The target is a DUF4913 domain-containing protein from Nocardia.

Target sequence: MPDTRWRTTDTDQPRPALEYPSLGDFVHEFLVYSYARQVTDTHERVWCPQWWKHPEALHRLHTLWRTYEELRATGPLGVSAWWCDHADLHMPKLLDPDGCFKFCSARTGHKDLLQPLPVDEAPAELFTPMPPAAAPAA

Starting minibinder sequence: QEPFTPEELEYARLYEEMFEYYREKRAKAKAKGGDDSREVRYYEYILRMIEEDFEEFMERRRERRQ

All structures and binding changes described here are computational predictions, not experimental observations.

Problem: The first candidate has alanine in place of binder Glu17, which grazes target Trp52, and glutamate in place of Asp53, which hydrogen-bonds to target His62. How does it compare with the starting design?

Solution: It ranks far lower. Ala17 still grazes Trp52, Glu53 rests against His62 without the hydrogen bond, and binder Met18 loses target Trp51 and Leu58. The weakened nonpolar contact may matter, but neither substitution can be singled out.

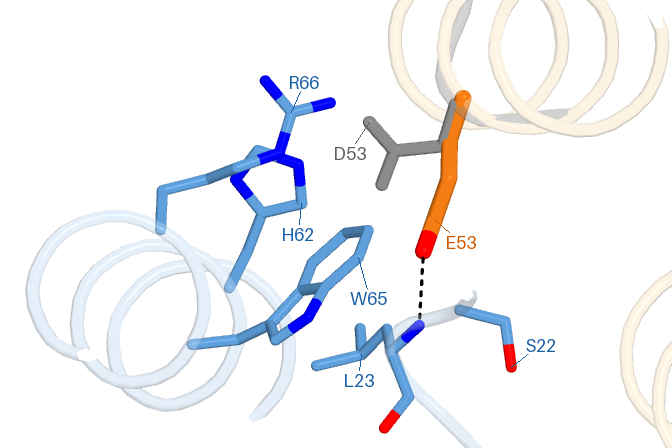
Glutamate in place of Asp53 near target His62 and Arg66, with the old side chain gray, the new one orange and target residues blue. These views use one predicted model apiece and draw its polar contacts as dashes; the text goes by what most predictions agree on, which may be fewer bonds.

Problem: Valine goes in place of binder Tyr15, alanine in place of Glu56 and glutamine in place of Arg60. On the target, Tyr15 contacts Ser22, Glu56 pairs with Arg15 and Arg66, and Arg60 lies against Arg15 and Leu18 while bonding to the Pro16 backbone. What happens?

Solution: The calculation strongly disfavors this candidate and finds no reliable binding position. Removing an aromatic ring and two salt bridges together probably strips away too much.

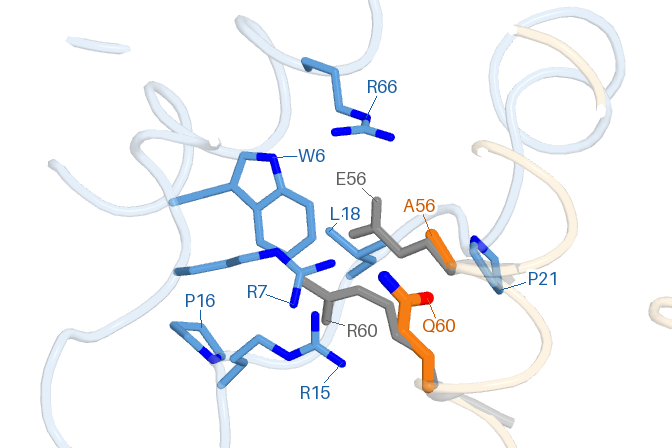
Glutamine in place of Arg60 and alanine in place of Glu56, overlaid on the earlier pose near target Arg15, Leu18 and Arg66.

Problem: Binder Arg38 forms a salt bridge with target Glu121, and Ile46 rests on target His59. What follows from isoleucine in place of Arg38 and histidine in place of Ile46?

Solution: A much weaker binder is expected, again with an uncertain placement. Isoleucine cannot pair with a carboxylate, which may contribute, though histidine could also fit poorly.

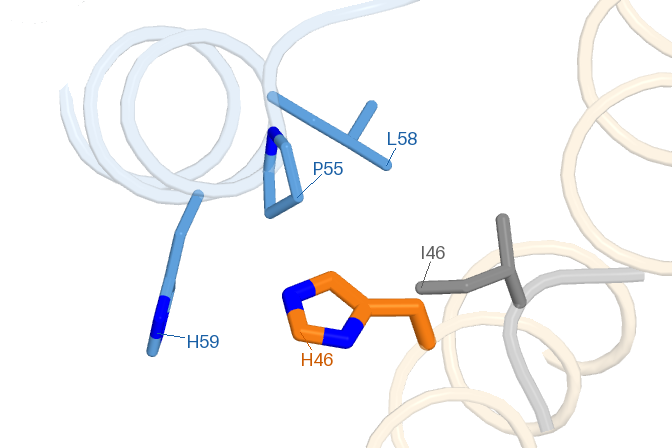
Histidine in place of Ile46, with target Pro55, Leu58 and His59.

Problem: This candidate has alanine in place of binder Glu17, tyrosine in place of Arg60 and alanine in place of Arg64. The old residues respectively brush target Trp52, contact the Arg15–Leu18 loop and skim Pro21. How does it rank?

Solution: It scores far below the start. Tyr60 lies on target Leu18 and Pro21 and bonds to the Leu18 backbone, but Ala64 has no lasting contact and binder Glu56 loses target Arg15. Ala17, still grazing Trp52, now features in two large drops, making it a suspect, although its contacts offer no explanation.

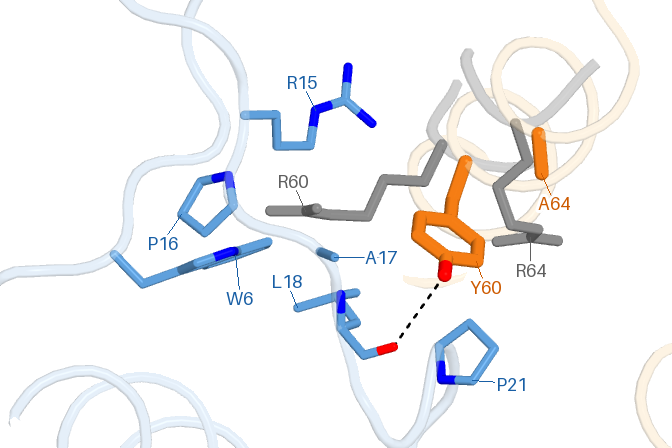
Tyrosine in place of Arg60 and alanine in place of Arg64, beside target Arg15, Leu18 and Pro21.

Problem: Binder Glu7 sits near the like-charged target Asp25, while Met18 nestles against target Trp51, Trp52 and Leu58. What do glutamine in place of Glu7 and serine in place of Met18 do?

Solution: They are expected to reduce affinity. Gln7 trades repulsion for a hydrogen bond to Asp25, but Ser18 reaches only Trp52. A small polar residue probably leaves this hydrophobic patch underfilled.

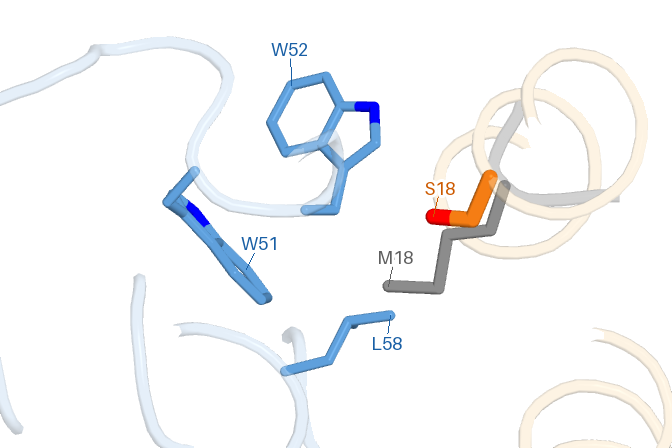
Serine in place of Met18, with target Trp51, Trp52 and Leu58.

Problem: Consider histidine in place of binder Tyr22 and proline in place of Arg60. Tyr22 bonds to the target backbone at Trp52 and Lys53 and leans on Lys53 and Leu58, while Arg60 meets the target's Arg15 loop. What is the result?

Solution: The candidate ranks far lower, and the binder shifts. His22 keeps the backbone bond to Trp52 but not to Lys53, Pro60 makes no stable contact, and binder Glu63 loses target Arg15. Proline may also distort the second helix.

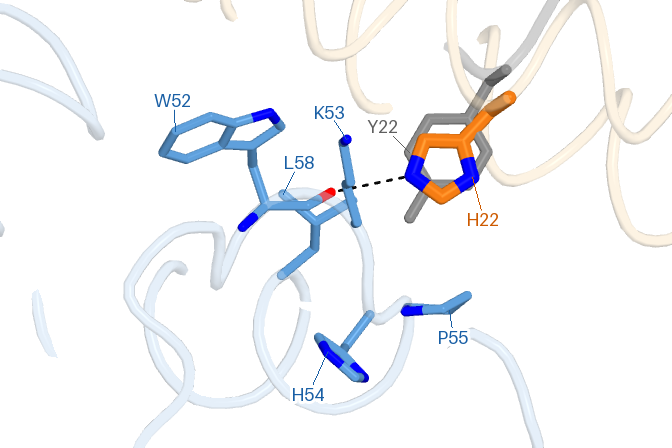
Histidine in place of Tyr22, with target Trp52, Lys53, Pro55 and Leu58.

Problem: Now arginine goes in place of binder Glu7, phenylalanine in place of Met49 and tyrosine in place of Arg60. Glu7 is near target Asp25, Met49 covers target Leu58 and His59, and Arg60 presses against the like-charged target Arg15. How does the candidate fare?

Solution: It is expected to be a stronger binder and becomes the best design so far, carrying all three substitutions forward. On the target, Arg7 pairs with Asp25 and touches Glu29, Phe49 extends to His62, and Tyr60 contacts Arg15, Leu18 and Pro21 while bonding to the Leu18 backbone. Relieved repulsion and broader aromatic packing plausibly outweigh two lost salt bridges to Arg15. Tyr60 also appeared in an earlier drop, so the credit belongs to the combination.

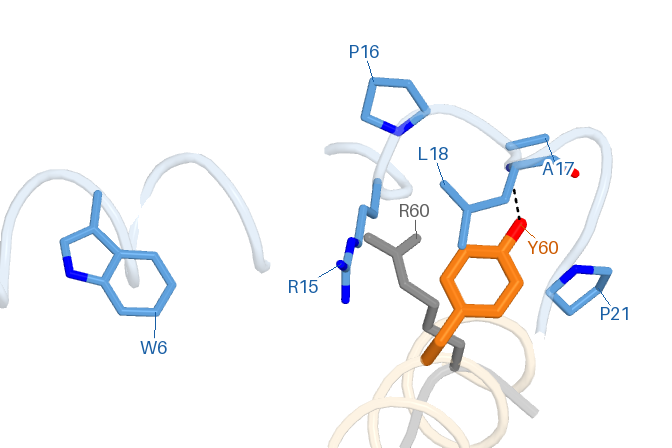
Tyrosine in place of Arg60, with target Arg15, Leu18 and Pro21.

Problem: Binder Tyr21 rests on target Lys53 and hydrogen-bonds to His110 and Asp112, and Tyr60 covers the target's Leu18 loop. What about glutamate in place of Tyr21 and leucine in place of Tyr60?

Solution: This scores below the best design so far. Glu21 pairs with Lys53 but puts negative charge near Asp112, which loses its salt bridge to binder Lys25. Leu60 touches only Leu18. Both changes probably cost something.

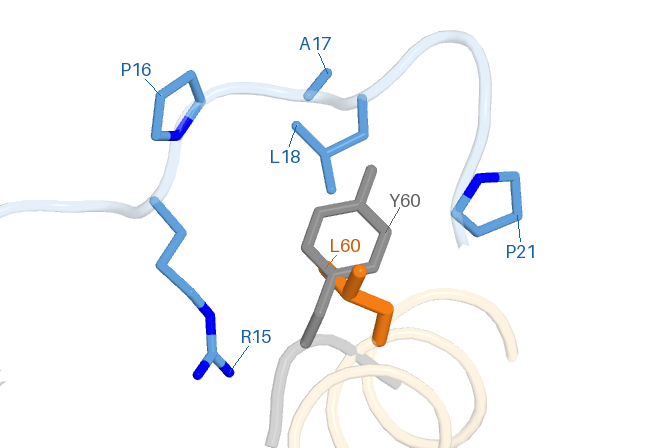
Leucine in place of Tyr60, with target Arg15, Leu18 and Pro21.

Problem: A candidate has glutamine in place of binder Ile46, valine in place of Ile50 and glutamate in place of Asp53. On the target, Ile46 skims Pro55, Leu58 and His59, Ile50 contacts Leu58, and Asp53 bonds to His62. Does the ranking move?

Solution: It stays about level, and nothing is adopted. Gln46 bonds to His59, and Glu53 keeps the His62 bond while pairing with target Arg66, but Val50 hardly reaches Leu58. Gains and losses may cancel.

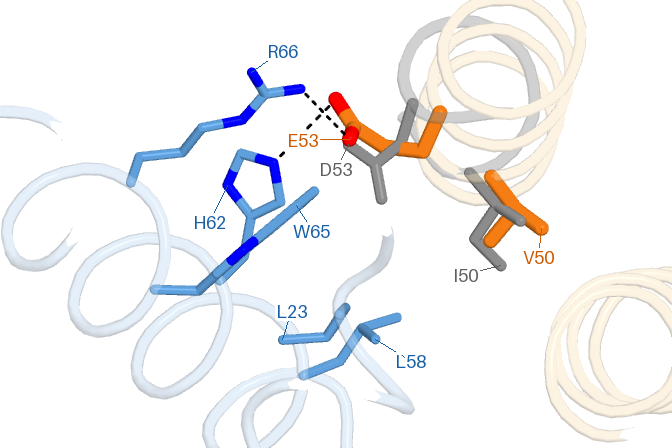
Glutamate in place of Asp53 and valine in place of Ile50, with target Leu58, His62 and Arg66.

Problem: Take threonine in place of binder Tyr21, serine in place of Asp53 and tyrosine in place of Gln66. Tyr21 bonds to target His110 and Asp112, Asp53 bonds to target His62, and Gln66 has no regular partner. What is predicted?

Solution: The calculation disfavors it. Thr21 retains only packing on target Lys53, Ser53 just brushes His62 and its neighbors, and Tyr66 stays free. The shorter side chains probably cannot reach their hydrogen-bond partners.

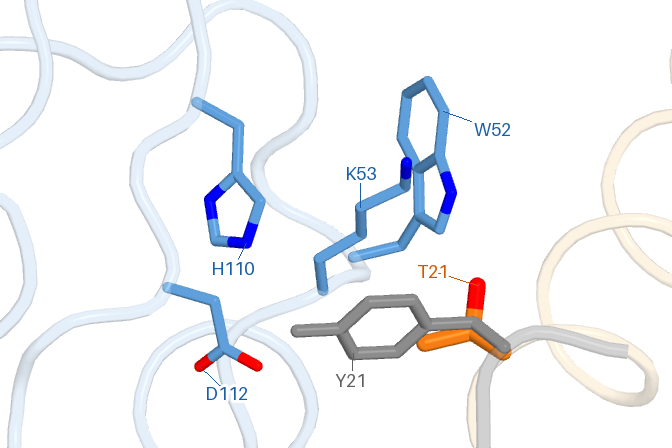
Threonine in place of Tyr21, with target Lys53, His110 and Asp112.

Problem: What happens with histidine in place of binder Met18, which contacts target Trp51, Trp52 and Leu58, and valine in place of Ile46, which lightly touches target Pro55, Leu58 and His59?

Solution: Affinity is expected to fall sharply. Val46 remains marginal, His18 keeps only Trp52, and binder Tyr11 loses target His28. As with serine, a polar side chain seems a poor substitute for flexible, nonpolar methionine.

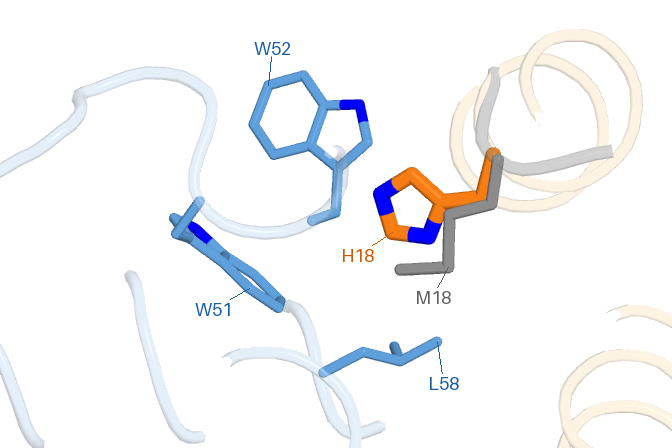
Histidine in place of Met18, with target Trp51, Trp52 and Leu58.

Problem: Binder Tyr22 bonds to the target backbone from Trp52 to His54, and Asp53 bonds to target His62. How do phenylalanine in place of Tyr22 and proline in place of Asp53 fare?

Solution: They rank far lower. Phe22 lies against target Lys53, Pro55 and Leu58 but lacks the bonding hydroxyl. Pro53 touches His62 without bonding, and binder Met18 loses target Trp51 and Leu58. Missing hydrogen bonds and a proline within a helix are both plausible causes.

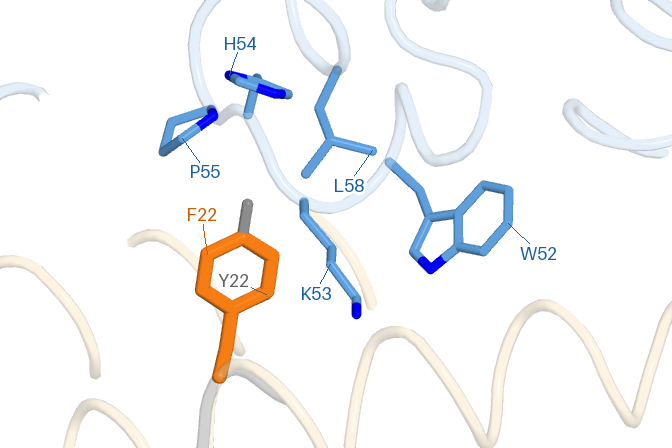
Phenylalanine in place of Tyr22, with target Trp52, Lys53, His54 and Pro55.

Problem: Here isoleucine goes in place of binder Leu14, valine in place of Arg38 and asparagine in place of Tyr60. The old residues respectively contact target Trp51 and Trp52, pair with Glu121, and cover Arg15, Leu18 and Pro21. What follows?

Solution: A much weaker binder is expected. Ile14 leaves the tryptophans and merely grazes target Gly24 and His28, Val38 has no steady partner, and Asn60 only skims Leu18 and Pro21. Loosening three sites at once likely explains the drop.

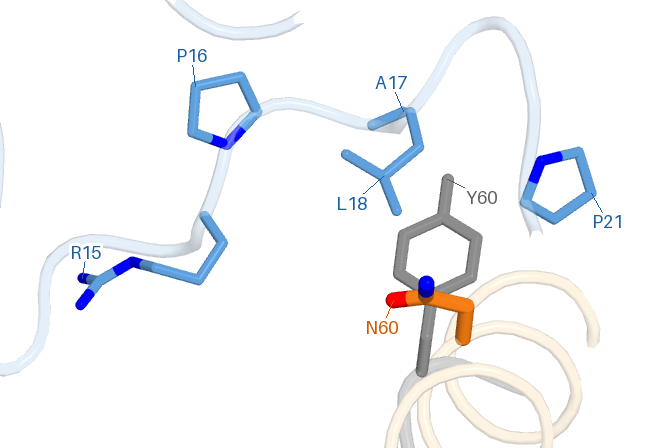
Asparagine in place of Tyr60, with target Arg15, Leu18 and Pro21.

Problem: Binder Phe19 has no consistent target contact, while Phe57 sits on target Pro21 and Ser22. What comes of leucine in place of Phe19 and tyrosine in place of Phe57?

Solution: The calculation favors this candidate, which becomes the best design so far with both substitutions. Leu19 stays clear of the target, and Tyr57 keeps the same partners. Elsewhere, binder Tyr15 bonds to the target Leu23 backbone, Asp53 pairs with target Arg66 and Arg61 meets target Pro21, while contacts with target Trp51, Leu58 and His110 thin out. The substituted residues' own contacts do not explain the gain, which may reflect a subtle repositioning.

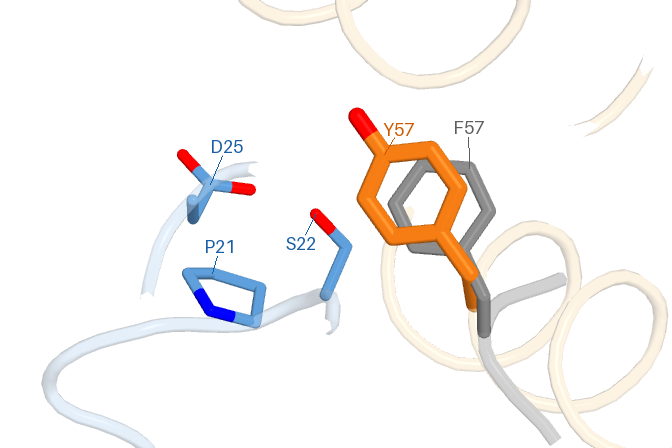
Tyrosine in place of Phe57, with target Pro21, Ser22 and Asp25.

Problem: Binder Arg7 pairs with target Asp25 and touches Glu29, and Arg38 pairs with target Glu121. What do tyrosine in place of Arg7 and lysine in place of Arg38 do?

Solution: The candidate scores far below the best design so far. Lys38 preserves its salt bridge, whereas Tyr7 packs against and hydrogen-bonds to Asp25 without a charge. Losing the positive charge beside two acidic residues is the likelier cause, though it is not tested alone.

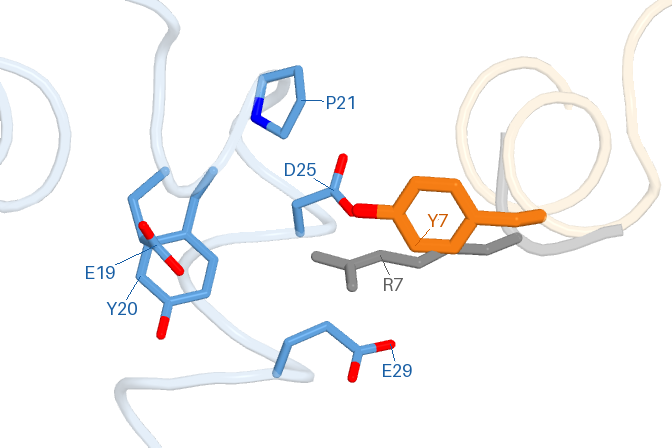
Tyrosine in place of Arg7, with target Asp25 and Glu29.

Problem: Binder Asp53 now engages target His62 and Arg66, and Arg64 bonds to the target backbone at Arg15 and Pro16. How does glutamate in place of Asp53 with glutamine in place of Arg64 compare?

Solution: Predicted affinity is essentially unchanged, and neither is kept. Glu53 holds both partners and adds packing on His62, while Gln64 loses steady contact. The backbone bonds may be dispensable, or their loss offset.

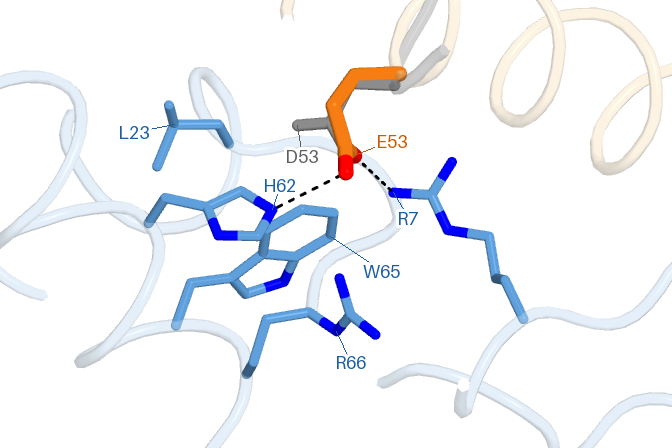
Glutamate in place of Asp53, with target His62, Trp65 and Arg66.

Problem: What about aspartate in place of binder Glu52, which has no lasting target contact, and glutamate in place of Asp53, the partner of target His62 and Arg66?

Solution: This ranks about the same and is not adopted. Asp52 stays unengaged, and Glu53 keeps both interactions. Either acid seems acceptable at position 53, which casts further suspicion on Ala17 in the first candidate.

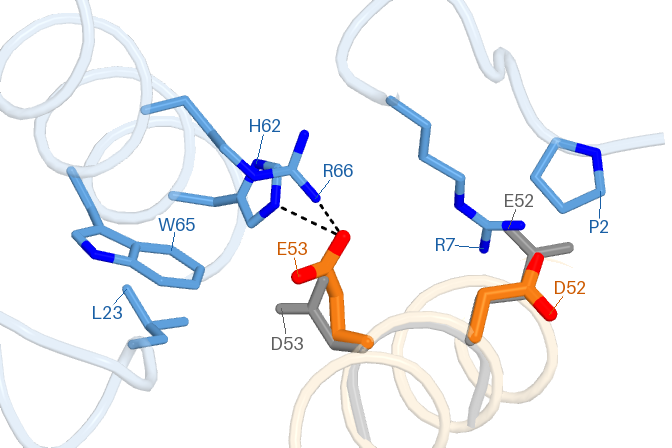
Glutamate in place of Asp53 and aspartate in place of Glu52, with target Arg7, His62 and Arg66.

The best design overall carries Arg7, Leu19, Phe49, Tyr57 and Tyr60. It ranks far above the start, with a confidently predicted interface.

Final sequence: QEPFTPRELEYARLYEEMLEYYREKRAKAKAKGGDDSREVRYYEYILRFIEEDFEEYMEYRRERRQ

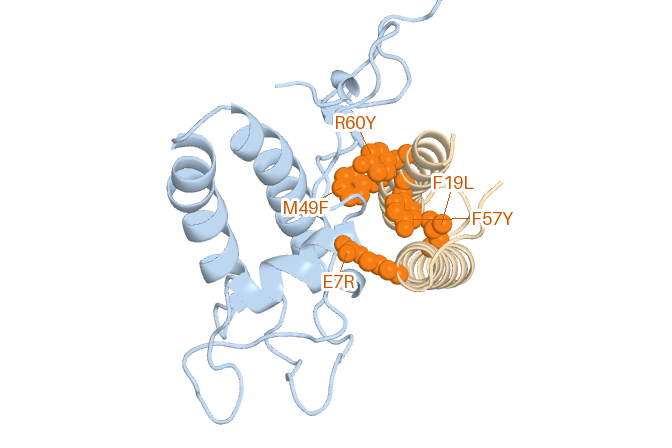
The final complex, with the target pale blue, the binder pale orange and side chains that differ from the start as orange spheres.

Although no substitution is tested alone, the predictions favor a nonpolar center, with binder Leu14 and Met18 at the target's Trp51–Trp52 patch and Phe49 and Ile50 on target Leu58. They favor tyrosines that both pack and hydrogen-bond: binder Tyr22 at the target's Trp52–Lys53 backbone and Tyr60 at its Leu18 loop. Binder Tyr11, Tyr15, Tyr21 and Tyr57 add further aromatic contact.

Around this center, the predictions favor complementary charges: positive at binder positions 7, 25 and 38 for target Asp25, Asp112 and Glu121, and acidic at 53 and 56 for target Arg66. They disfavor combinations that put polar residues at binder position 18, alanine at 17, smaller side chains at 21 or 60, or proline in the second helix, or that remove the tyrosine hydroxyl at 22.